The target is PTS sugar transporter subunit IIB from Aerococcus christensenii, possibly just one domain of it: MIHIILACAAGMSTSMLVTQMQKAAKTQEEEVSIRAISTSEIDHVVATEKVDLILLGPQVKYQEKTIKERVQSQGVPVAVIAMSDYGRMDGKAVLKAALQMIKG

The starting binder is an antibody Fv with a heavy and a light chain: VH: EVQLVESGGGLVQPGGSLRLSCAASGFTLSDYHMVWVRQAPGKGLEWVAFINKYGRSKYYADTMKGRFTISRDNSKNTLYLQMNSLRAEDTAVYYCTRIENVHNALDVWGQGTLVTVSS VL: DIQMTQSPSSLSASVGDRVTITCSASSSVTIVYWYQQKPGKSPKPWIYRDWSLESGVPSRFSGSGSGTDFTLTISSLQPEDFATYYCQHYGDTGLTFGQGTKVEIK

Folding the sequences together gives this model.
């Protein structure tokens, strides 16, 4: 099971994006777990749970370098969701990009 | 068939309260984020409230904050809107609607229930 | 809060006319939804970006736009197209509808 974490400011748009990604995964029969957290929860989650990828919302792109450095020892990749995909709430496109990053 | 049916509307005095219900059939309510939207007579659509599919995250239009509470009982497949401190400007047809999970469209709407706030 | 302003508020046009409805956001948004509402009926999802949200949406309807300005276009108006059309956007903490554009057929 692949574990994807979206980290951004909590909000309605993020909840809807996660649900679209979950729907796309089910339709494509991908075994993925997708959920959202705040950026302040990243260190705890990475330390206590399996995480294959952290996706950052575009609003917190400025934290990308710091977050990468903080999770480097756990070997968890970090990427920023494309502004166009986030703004469109295109969960299928976000999932596709995430799986490409994890699988190769 | 997928359906939403609102009930609980009626005539109420200013300052009064009403509880609206929205019964879902043909689909599992717990799979969807839900929304209340209202429409005053002869006016446009106005968003009222949002609740996520888990019932934990709720958002309200500014004019409804502190007066209205959205809730859901997924075991009864029912959405609720508790309306308190009602004002004349709250007079409207109230719709429940769902956010579908492919494009986030408001795809299923009920027929609406009329709330009239008048002395 | 992002405000959505539709223009015009109402219009009358002849069958076969090209009709354009605009939706302007108070700040940049990436996506707008369009809904059709006929008198006495609940709204229906209509257009999302540049494609239809429902199988019954005629191909004469199209959406376009980016940033702050979005349009719904009816390439050849038909009598069954009289309705009120609403644009809608999702923000981080709420939804916003435009005030609506009523389309009447002469």
């Amino acid at each position: 099971m692949i574990h994807i974490i979206l980290a951004c400011a909590a909000g309605m748009s993020t909840s809807m994006l996660v649900t679209q990604m979950q729907k796309a995964a089910k339709t494509q029969e991908e075994e993925v777990s997708i959920r959202a957290i705040s950026t302040s929860e990243i260190d705890h989650v990475v330390a206590t749970e399996k995480v294959d990828l952290i996706l950052l919302g575009p609003q917190v792109k400025y934290q990308e370098k710091t977050i990468k450095e903080r999770v480097q020892s756990q070997g968890v990749p970090v990427a920023v969701i494309a502004m166009s995909d986030y703004g469109r709430m295109d969960g299928k496109a976000v999932l596709k990009a995430a799986l490409q990053m994890i699988k190769g | 068939e997928v359906q939403l049916v609102e009930s609980g509307g009626g005539l109420v005095q200013p300052g009064g309260s009403l509880r609206l219900s929205c019964a879902a059939s043909g689909f599992t309510l717990s799979d969807y984020h839900m929304v209340w939207v209202r429409q005053a007579p002869g006016k446009g659509l106005e968003w009222v409230a949002f609740i996520n599919k888990y019932g934990r995250s709720k958002y309200y239009a500014d004019t409804m904050k502190g007066r209205f509470t959205i809730s859901r009982d997924n075991s009864k497949n029912t959405l609720y809107l508790q309306m308190n401190s009602l004002r004349a400007e709250d007079t409207a047809v109230y719709y429940c609607t769902r956010i579908e999970n492919v494009h986030n469209a408001l795809d299923v709407w009920g027929q609406g229930t009329l709330v009239t706030v008048s002395s | 809060d992002i405000q959505m302003t539709q223009s015009p508020s109402s219009l009358s046009a002849s069958v076969g006319d090209r009709v354009t409805i605009t939706c302007s956001a108070s700040s940049s948004v990436t996506i707008v939804y369009w809904y059709q509402q006929k008198p006495g009926k609940s709204p229906k999802p209509w257009i999302y970006r540049d494609w239809s949200l429902e199988s019954g949406v005629p191909s004469r309807f199209s959406g376009s736009g980016s940033g702050t300005d979005f349009t719904l276009t009816i390439s050849s108006l038909q009598p069954e197209d009289f309705a009120t059309y609403y644009c809608q956007h999702y923000g981080d903490t709420g939804l916003t509808f435009g005030q609506g554009t009523k389309v009447e057929i002469k």

Binder residues carry the prefix H: or L:, and residues without a prefix belong to the target. Numbering is sequential along each chain and follows no antibody scheme. All structures and outcomes here are a model's predictions, plausible but unverified by experiment.

The site is mostly helical. One stretch runs from Ala10 to Lys23, with the greasy side chains of Met12 and Met16 and the polar Ser15, Thr19, Gln20 and Gln22. Another runs from Met83 to Asp90 and includes Arg88, while Gln59 lies in a loop. At the start, the heavy chain and CDR-L3 cover the first stretch, and CDR-L1 and CDR-L2 face the second. Each step makes several swaps in the current lead, the best design so far, and is compared with it.

## Step 1: CDR-H3 and CDR-L3

With H:p.Asn101Asp and L:p.Thr93Asn, predicted affinity decreases. H:Asn101 lies against Thr19 and Lys23, while L:Thr93 has no consistent contact. An acid near a lysine looks attractive, but the variant cannot be placed reliably, so contacts cannot explain the result. The starting design remains the current lead.

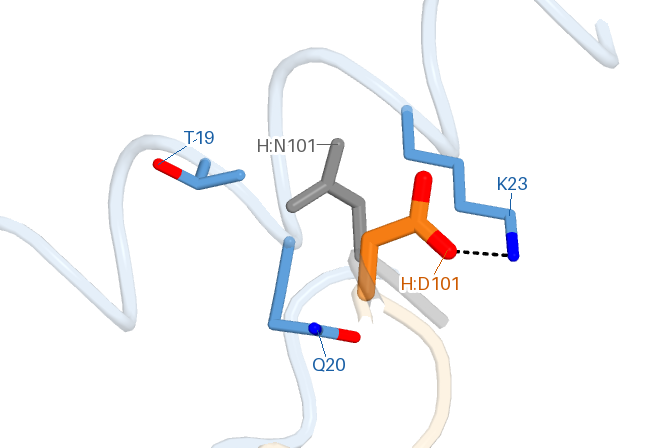
H:p.Asn101Asp beside Thr19, Gln20 and Lys23, with the old side chain gray, the new one orange and target residues blue. Each close-up shows one of several predicted models, with close polar atoms joined by dashes; the discussion ignores those that don't recur across predictions.

## Step 2: Two positions in CDR-L3

L:p.Asp92Glu and L:p.Gly94Ser together decrease predicted affinity. L:Asp92 forms a backbone-to-backbone hydrogen bond with Met12, which L:Gly94 only grazes. Both swaps add bulk, but the new binding geometry is too uncertain to reveal a cause. Neither is kept.

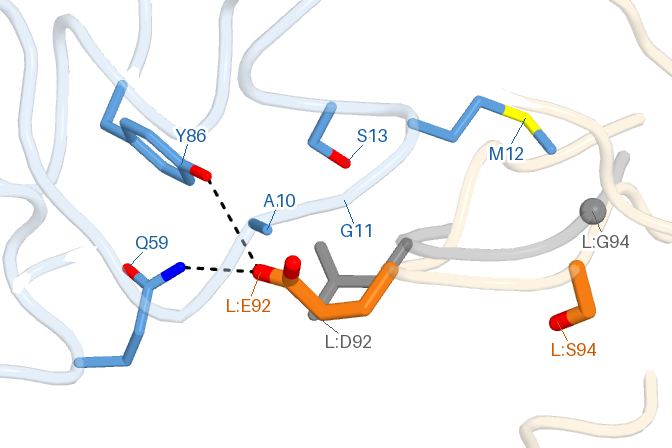
L:p.Asp92Glu and L:p.Gly94Ser near Met12, Ser13, Gln59 and Tyr86.

## Step 3: Two phenylalanines

Predicted affinity is about unchanged by H:p.His33Phe and L:p.Thr30Phe. L:Phe30 reaches Met83 and Ser84 as well as the threonine's partner, Gly87, and L:Asp92 gains a hydrogen bond to Ser13. H:Phe33 touches Met16 and Thr19 but loses the histidine's Ser15 contact and cannot replace its hydrogen bond to Thr19. Heavy-chain bonds to Gln20 and Gln22 also disappear. Gains and losses may cancel, and the current lead stays.

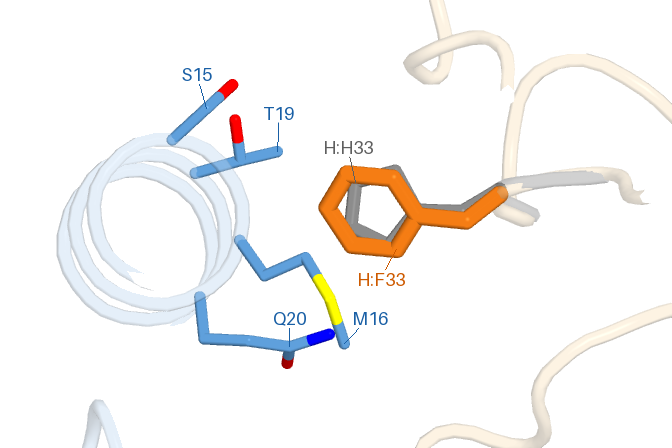
H:p.His33Phe among Ser15, Met16, Thr19 and Gln20, with the old binder laid onto the new pose.

## Step 4: CDR-L1 and CDR-L3

Pairing L:p.Thr30Phe with L:p.Gly94Ser increases predicted affinity. The phenyl ring spreads across Met83, Ser84, Gly87 and Arg88, whereas L:Ser94 still only brushes Met12. Elsewhere, H:Tyr59 bonds to the Gly11 backbone, L:Asp92 bonds to Ser13, and H:Trp47 meets Met12 as L:Tyr90 leaves it. A flat ring plausibly suits the surface that a glycine leaves open, though its effect is not isolated. Both swaps enter the current lead.

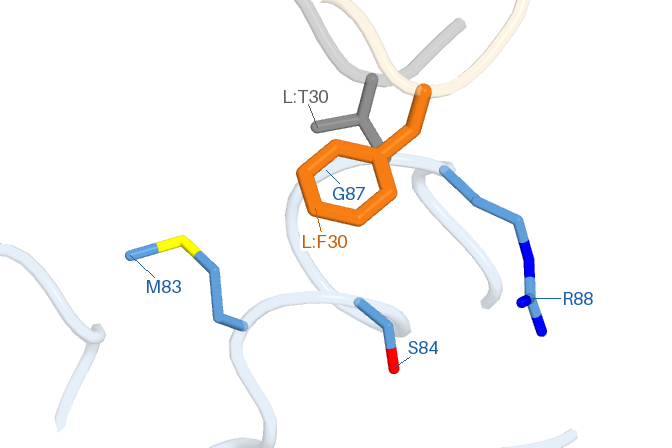
L:p.Thr30Phe beside Met83, Ser84, Gly87 and Arg88.

## Step 5: Smaller side chains

H:p.Asn104Ala with L:p.Phe30Leu brings a large decrease in predicted affinity. In the current lead, H:Asn104 rests against Met16 and hydrogen-bonds to Gln20, and L:Phe30 covers the patch around Gly87. Shrinking both may remove support from two parts of the site, but no dependable pose confirms this. Both swaps are dropped.

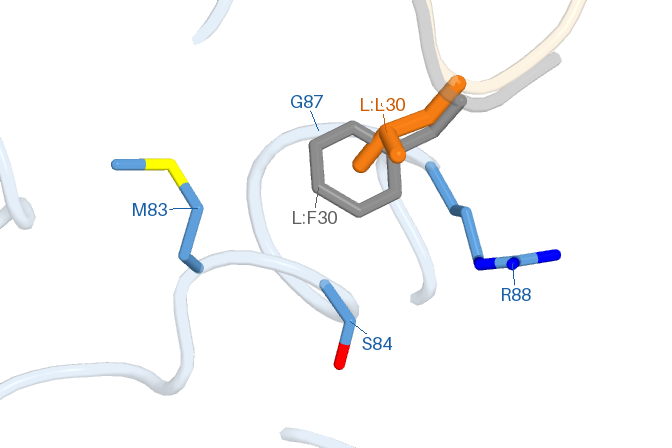
L:p.Phe30Leu with Met83, Ser84, Gly87 and Arg88.

## Step 6: CDR-H3 and a charge reversal

After H:p.Asn101Tyr, H:p.His103Thr, H:p.Asn104Ala and L:p.Arg49Asp, predicted affinity decreases sharply. The three original heavy-chain residues line the helix from Met16 to Lys23, H:His103 only loosely. L:Arg49 sits near the like-charged Arg88 but also forms a salt bridge with Asp90, so reversing its charge could trade one repulsion for another. The model cannot settle on a pose, and all four are discarded.

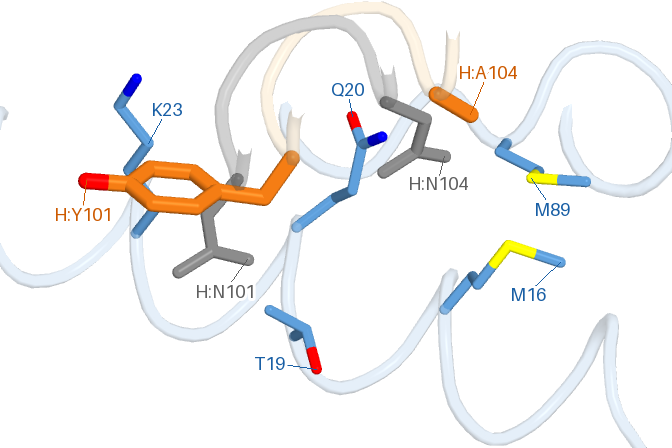
H:p.Asn101Tyr and H:p.Asn104Ala near Met16, Thr19, Gln20, Lys23 and Met89.

## Step 7: A hydroxyl and a methylene

L:p.Phe30Tyr and L:p.Asp92Glu leave predicted affinity roughly level. Tyrosine covers the same patch as phenylalanine. The longer L:Glu92 keeps the backbone bond to Met12 and exchanges the Ser13 hydrogen bond for bonds to Gln59 and Tyr86. New bonds need not bring a net gain, since polar groups must shed water to form them. The current lead is retained.

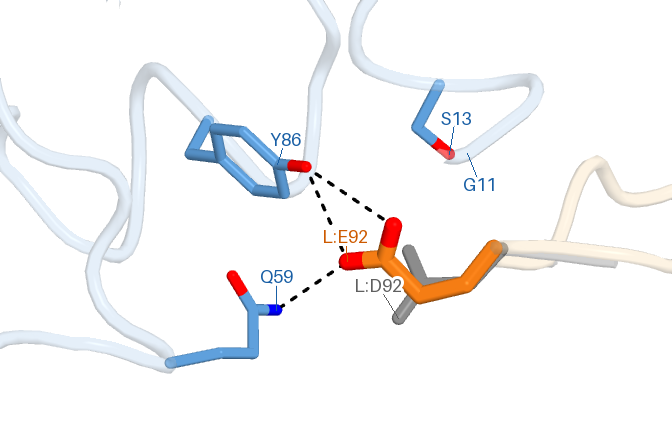
L:p.Asp92Glu among Gly11, Ser13, Gln59 and Tyr86.

## Step 8: Swaps across four loops

Combining H:p.His33Asn, H:p.Asn104Glu, L:p.Phe30Leu and L:p.Asp92Leu decreases predicted affinity steeply. The outgoing residues supply hydrogen bonds to Ser15 and Thr19 (H:His33), Gln20 (H:Asn104), and Met12 and Ser13 (L:Asp92), along with the ring over Gly87. With so much altered and no trustworthy pose, the loss cannot be assigned to one swap. None is carried forward.

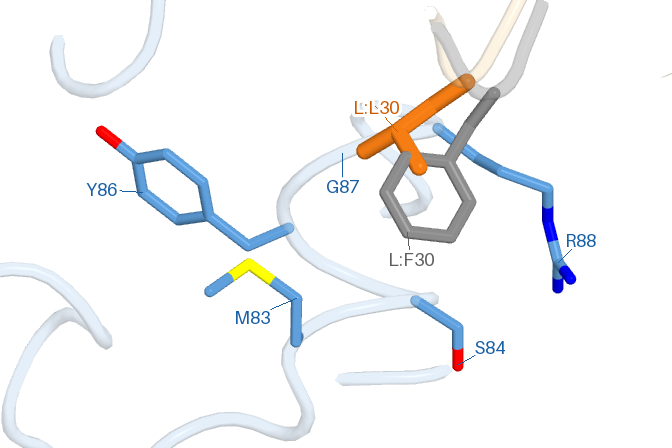
L:p.Phe30Leu near Met83, Ser84, Tyr86, Gly87 and Arg88, with the variant laid onto the earlier design's pose.

## Step 9: Around Met12 and Met16

A large decrease in predicted affinity follows H:p.Tyr59Arg, H:p.Ile99Met, L:p.Asp92Pro and L:p.Thr93Ala. H:Tyr59 covers Gly11 and Met12, H:Ile99 meets Met16, and L:Thr93 skims Met12. Proline lacks a backbone NH and constrains a loop, so it might disturb the pairing of L:Asp92 with Met12. The variant's placement is too doubtful to tell, and it is set aside.

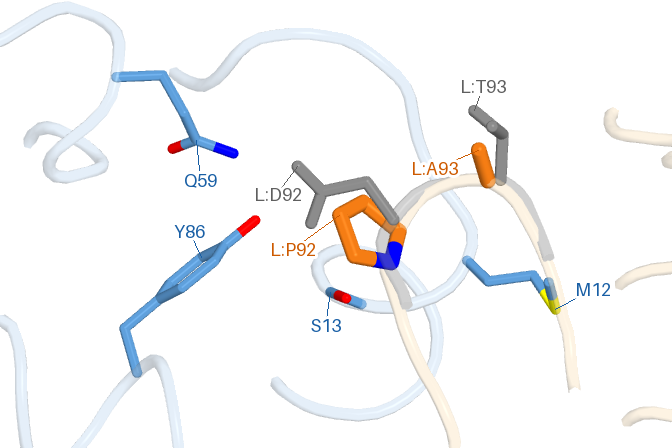
L:p.Asp92Pro and L:p.Thr93Ala near Met12, Ser13, Gln59 and Tyr86, with the variant laid onto the earlier design's pose.

## Step 10: Larger residues in CDR-L3

Predicted affinity decreases with L:p.Gly91Met and L:p.Ser94Asn. L:Met91 keeps the glycine's backbone bond to Ser13 without adding a partner, and L:Asn94 stays at the fringe of Met12. L:Asp92 switches its hydrogen bond from Ser13 to Tyr86, and H:Val102 loses contact with Lys23. The added bulk may shift the fit for no return. The current lead stands.

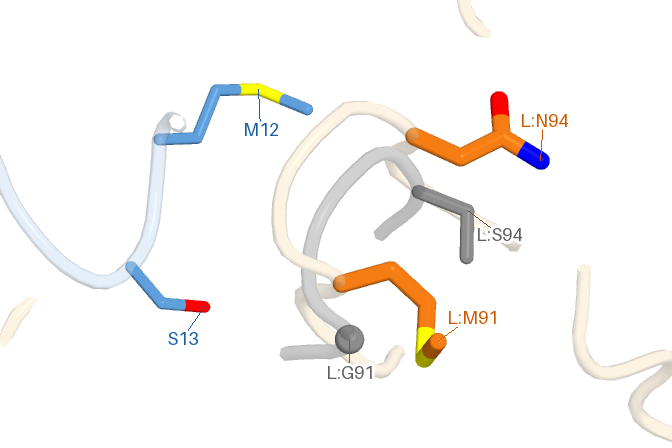
L:p.Gly91Met and L:p.Ser94Asn beside Met12 and Ser13.

## Step 11: CDR-H2 and CDR-H3

H:p.Phe50Ile plus H:p.Asn101Asp decreases predicted affinity markedly. H:Phe50 lies against Met12, and aromatic rings generally pair well with methionine, so isoleucine may be a poor substitute. However, H:Asn101 changes too, beside Thr19 and Lys23, and there is no reliable structure to inspect. The pair is rejected.

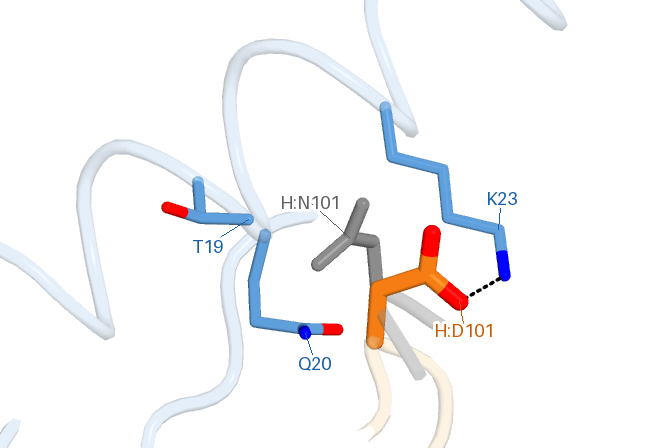
H:p.Asn101Asp with Thr19, Gln20 and Lys23.

## Step 12: Three acids and a leucine

With H:p.Ser57Asp, H:p.Val102Asp, H:p.Asn104Leu and L:p.Asp92Glu, predicted affinity increases. H:Asp57 hydrogen-bonds to Ser15, where serine had no lasting contact. H:Asp102 turns valine's simple contact with Lys23 into a salt bridge, and the backbone bond to Gln20 passes to H:Asn101. H:Leu104 gives up asparagine's hydrogen bond and lies against Gln20 and Met89. L:Glu92 bonds to Gln59 instead of Ser13.

H:Tyr54 also gains a bond to Gln22, while H:His33 leaves Ser15. Matching acid to lysine and leucine to methionine plausibly helps, but the credit belongs to the set. All four join the current lead.

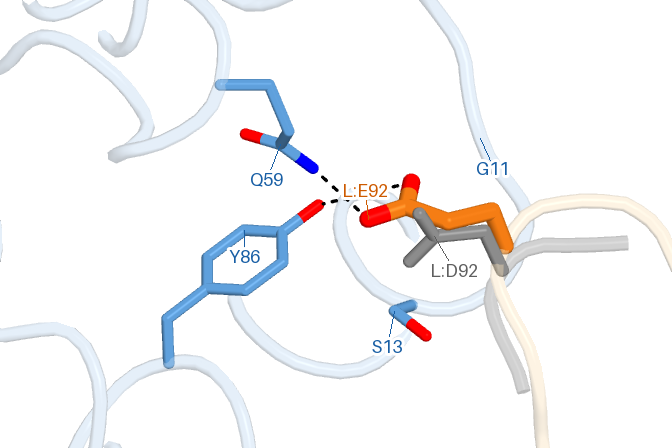
L:p.Asp92Glu near Gly11, Ser13, Gln59 and Tyr86.

## Step 13: Leucine and histidine in the light chain

L:p.Phe30Leu and L:p.Gly91His decrease predicted affinity. Leucine gains a backbone bond to Arg88 but no longer reaches Met83. L:His91 loses the backbone bond to Ser13 and makes only glancing contact, while H:Asp57 lets go of Ser15. These losses may outweigh the new bond. Neither swap is adopted.

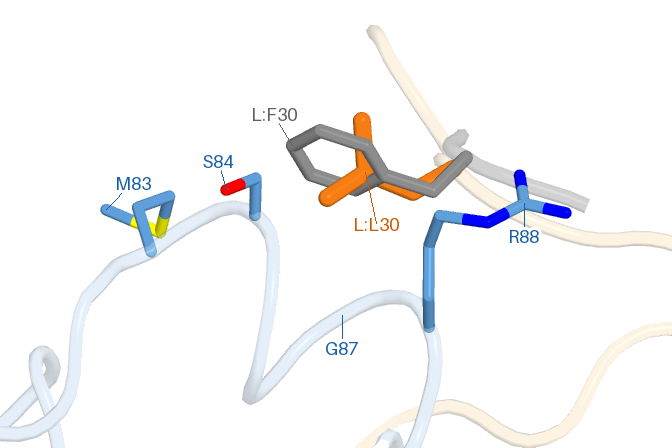
L:p.Phe30Leu against Met83, Ser84, Gly87 and Arg88.

## Step 14: Near Lys23 and Arg88

Predicted affinity decreases greatly with H:p.Tyr54Leu, H:p.Asp102Ser, L:p.Ile31His and L:p.Asp50Tyr. H:Leu54 cannot make tyrosine's hydrogen bond to Gln22, and H:Ser102 reduces the Lys23 salt bridge to a hydrogen bond. L:His31 touches Arg88 as isoleucine does, and L:Tyr50 only skirts Arg88 and Asp90. Removing two acids near basic target residues probably contributes to the loss. The current lead is unchanged.

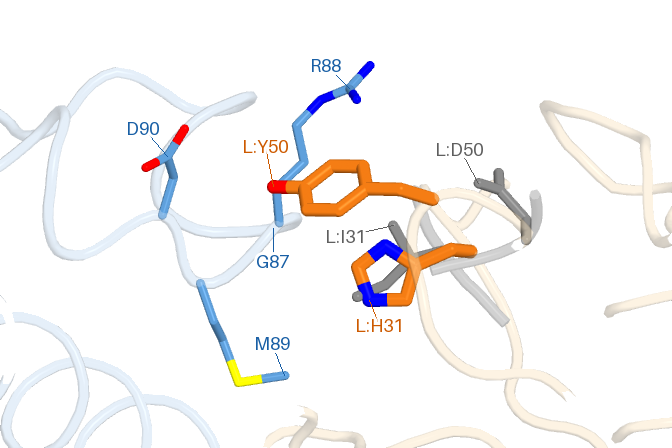
L:p.Ile31His and L:p.Asp50Tyr beside Gly87, Arg88, Met89 and Asp90.

## Step 15: Four positions in CDR-L3

L:p.Tyr90Phe, L:p.Gly91Ser, L:p.Glu92Gln and L:p.Ser94Trp give a decrease in predicted affinity. L:Phe90 still meets Met16 and Met89, L:Ser91 keeps the Ser13 backbone bond, and L:Trp94 hardly reaches Met12. L:Gln92 leaves Gln59 but gains hydrogen bonds to Thr14, Tyr86 and the backbone of Ala9 and Ala10. The network looks richer, so contacts do not explain the decrease. The swaps are not kept.

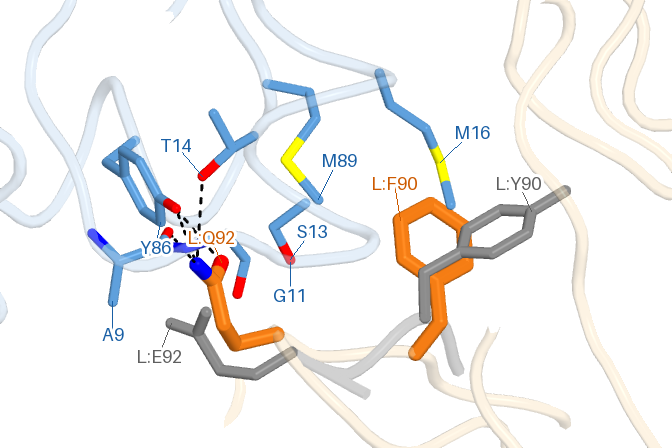
L:p.Glu92Gln and L:p.Tyr90Phe among Ala9, Ala10, Thr14, Met16, Tyr86 and Met89.

## Step 16: Two leucines

Introducing L:p.Phe30Leu and L:p.Gly91Leu decreases predicted affinity. L:Leu30 retains only Gly87 from the ring's patch, and L:Leu91 loses the backbone bond to Ser13. As in step 13, reduced coverage and a disturbed CDR-L3 could each be responsible. The current lead holds.

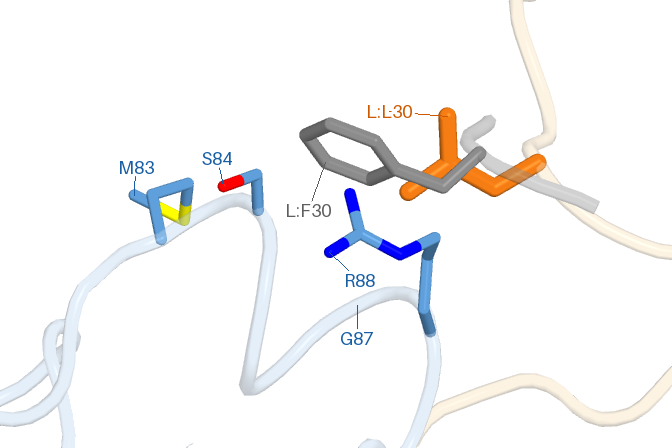
L:p.Phe30Leu near Met83, Ser84, Gly87 and Arg88.

## Step 17: Revisiting the first pair

On the current lead, H:p.Asn101Asp and L:p.Thr93Asn increase predicted affinity. H:Asp101 keeps the backbone bond to Gln20 and adds both a backbone bond and a salt bridge to Lys23. L:Asn93 only brushes Ala10, Gly11 and Met12, but L:Glu92 gains a backbone pairing with Ser13 and L:Tyr90 regains Met12.

This same pair decreases predicted affinity in step 1, so its effect depends on the rest of the binder. The swaps from step 12 may position CDR-H3 so that the acid can engage Lys23. Both swaps pass into the current lead.

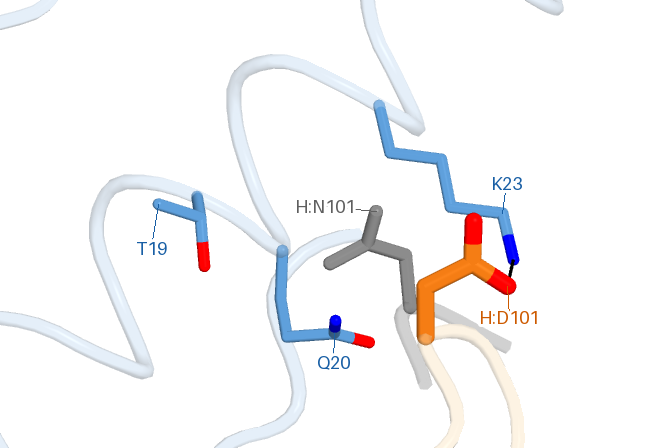
H:p.Asn101Asp alongside Thr19, Gln20 and Lys23.

## Step 18: A glutamate and a lysine

With H:p.Asp101Glu and L:p.Gly91Lys, predicted affinity decreases. Glutamate has the same charge as aspartate, yet it loses the salt bridge and both backbone bonds, suggesting that length matters here. L:Lys91 makes a backbone bond to Ser13, which the glycine by now only grazes, but L:Glu92 loses its own. H:Leu104 also leaves Met16, and the contacts around Met12 rearrange. Both swaps are dropped.

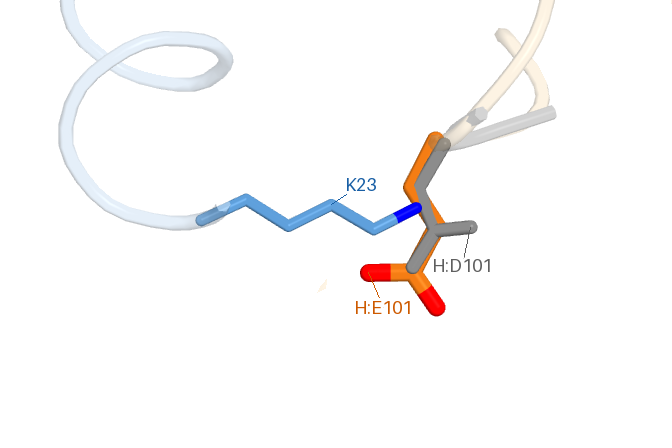
H:p.Asp101Glu beside Lys23.

## What the target wants

The best design comes from step 17. It combines H:p.Ser57Asp, H:p.Asn101Asp, H:p.Val102Asp and H:p.Asn104Leu with L:p.Thr30Phe, L:p.Asp92Glu, L:p.Thr93Asn and L:p.Gly94Ser. Its predicted affinity is far higher than the starting design's, and its interface is modelled with confidence.

Its sequence is: VH: EVQLVESGGGLVQPGGSLRLSCAASGFTLSDYHMVWVRQAPGKGLEWVAFINKYGRDKYYADTMKGRFTISRDNSKNTLYLQMNSLRAEDTAVYYCTRIEDDHLALDVWGQGTLVTVSS VL: DIQMTQSPSSLSASVGDRVTITCSASSSVFIVYWYQQKPGKSPKPWIYRDWSLESGVPSRFSGSGSGTDFTLTISSLQPEDFATYYCQHYGENSLTFGQGTKVEIK

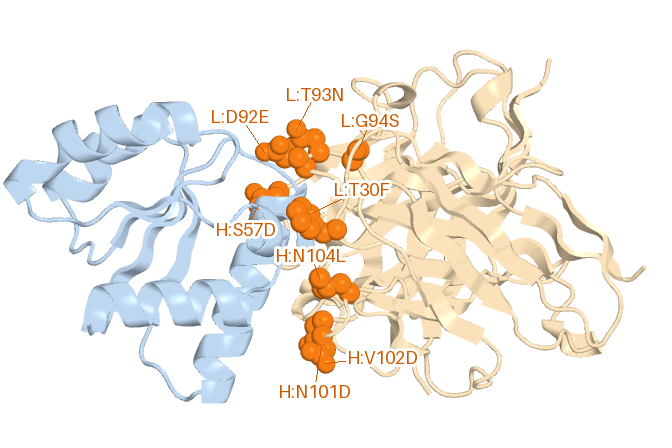
The whole final complex, with the target pale blue, the binder pale orange and side chains that differ from the start as orange spheres.

The predictions favor a hydrophobic center, with H:Phe50, H:Tyr59, H:Ile99, H:Leu104 and L:Tyr90 surrounding Met12, Met16 and Met89. They also favor an aromatic ring at L:30 over the Gly87 patch, where tyrosine appears tolerated too.

Around that center, the favored side chains are polar or acidic. H:Asp101 and H:Asp102 pair with Lys23, and L:Asp50 with Arg88. H:His33, H:Tyr54 and H:Asp57 hydrogen-bond to Thr19, Gln22 and Ser15, respectively. L:Glu92 reaches Gln59 while its backbone pairs with Met12 and Ser13.

The predictions argue against replacing L:Gly91, putting leucine at L:30, lengthening H:Asp101 or removing the acids facing Lys23 and Arg88. Each warning rests on swaps made in combination. Even the favored aspartate at H:101 appears in an improved design only once the neighboring H:Asp102 and H:Leu104 are in place.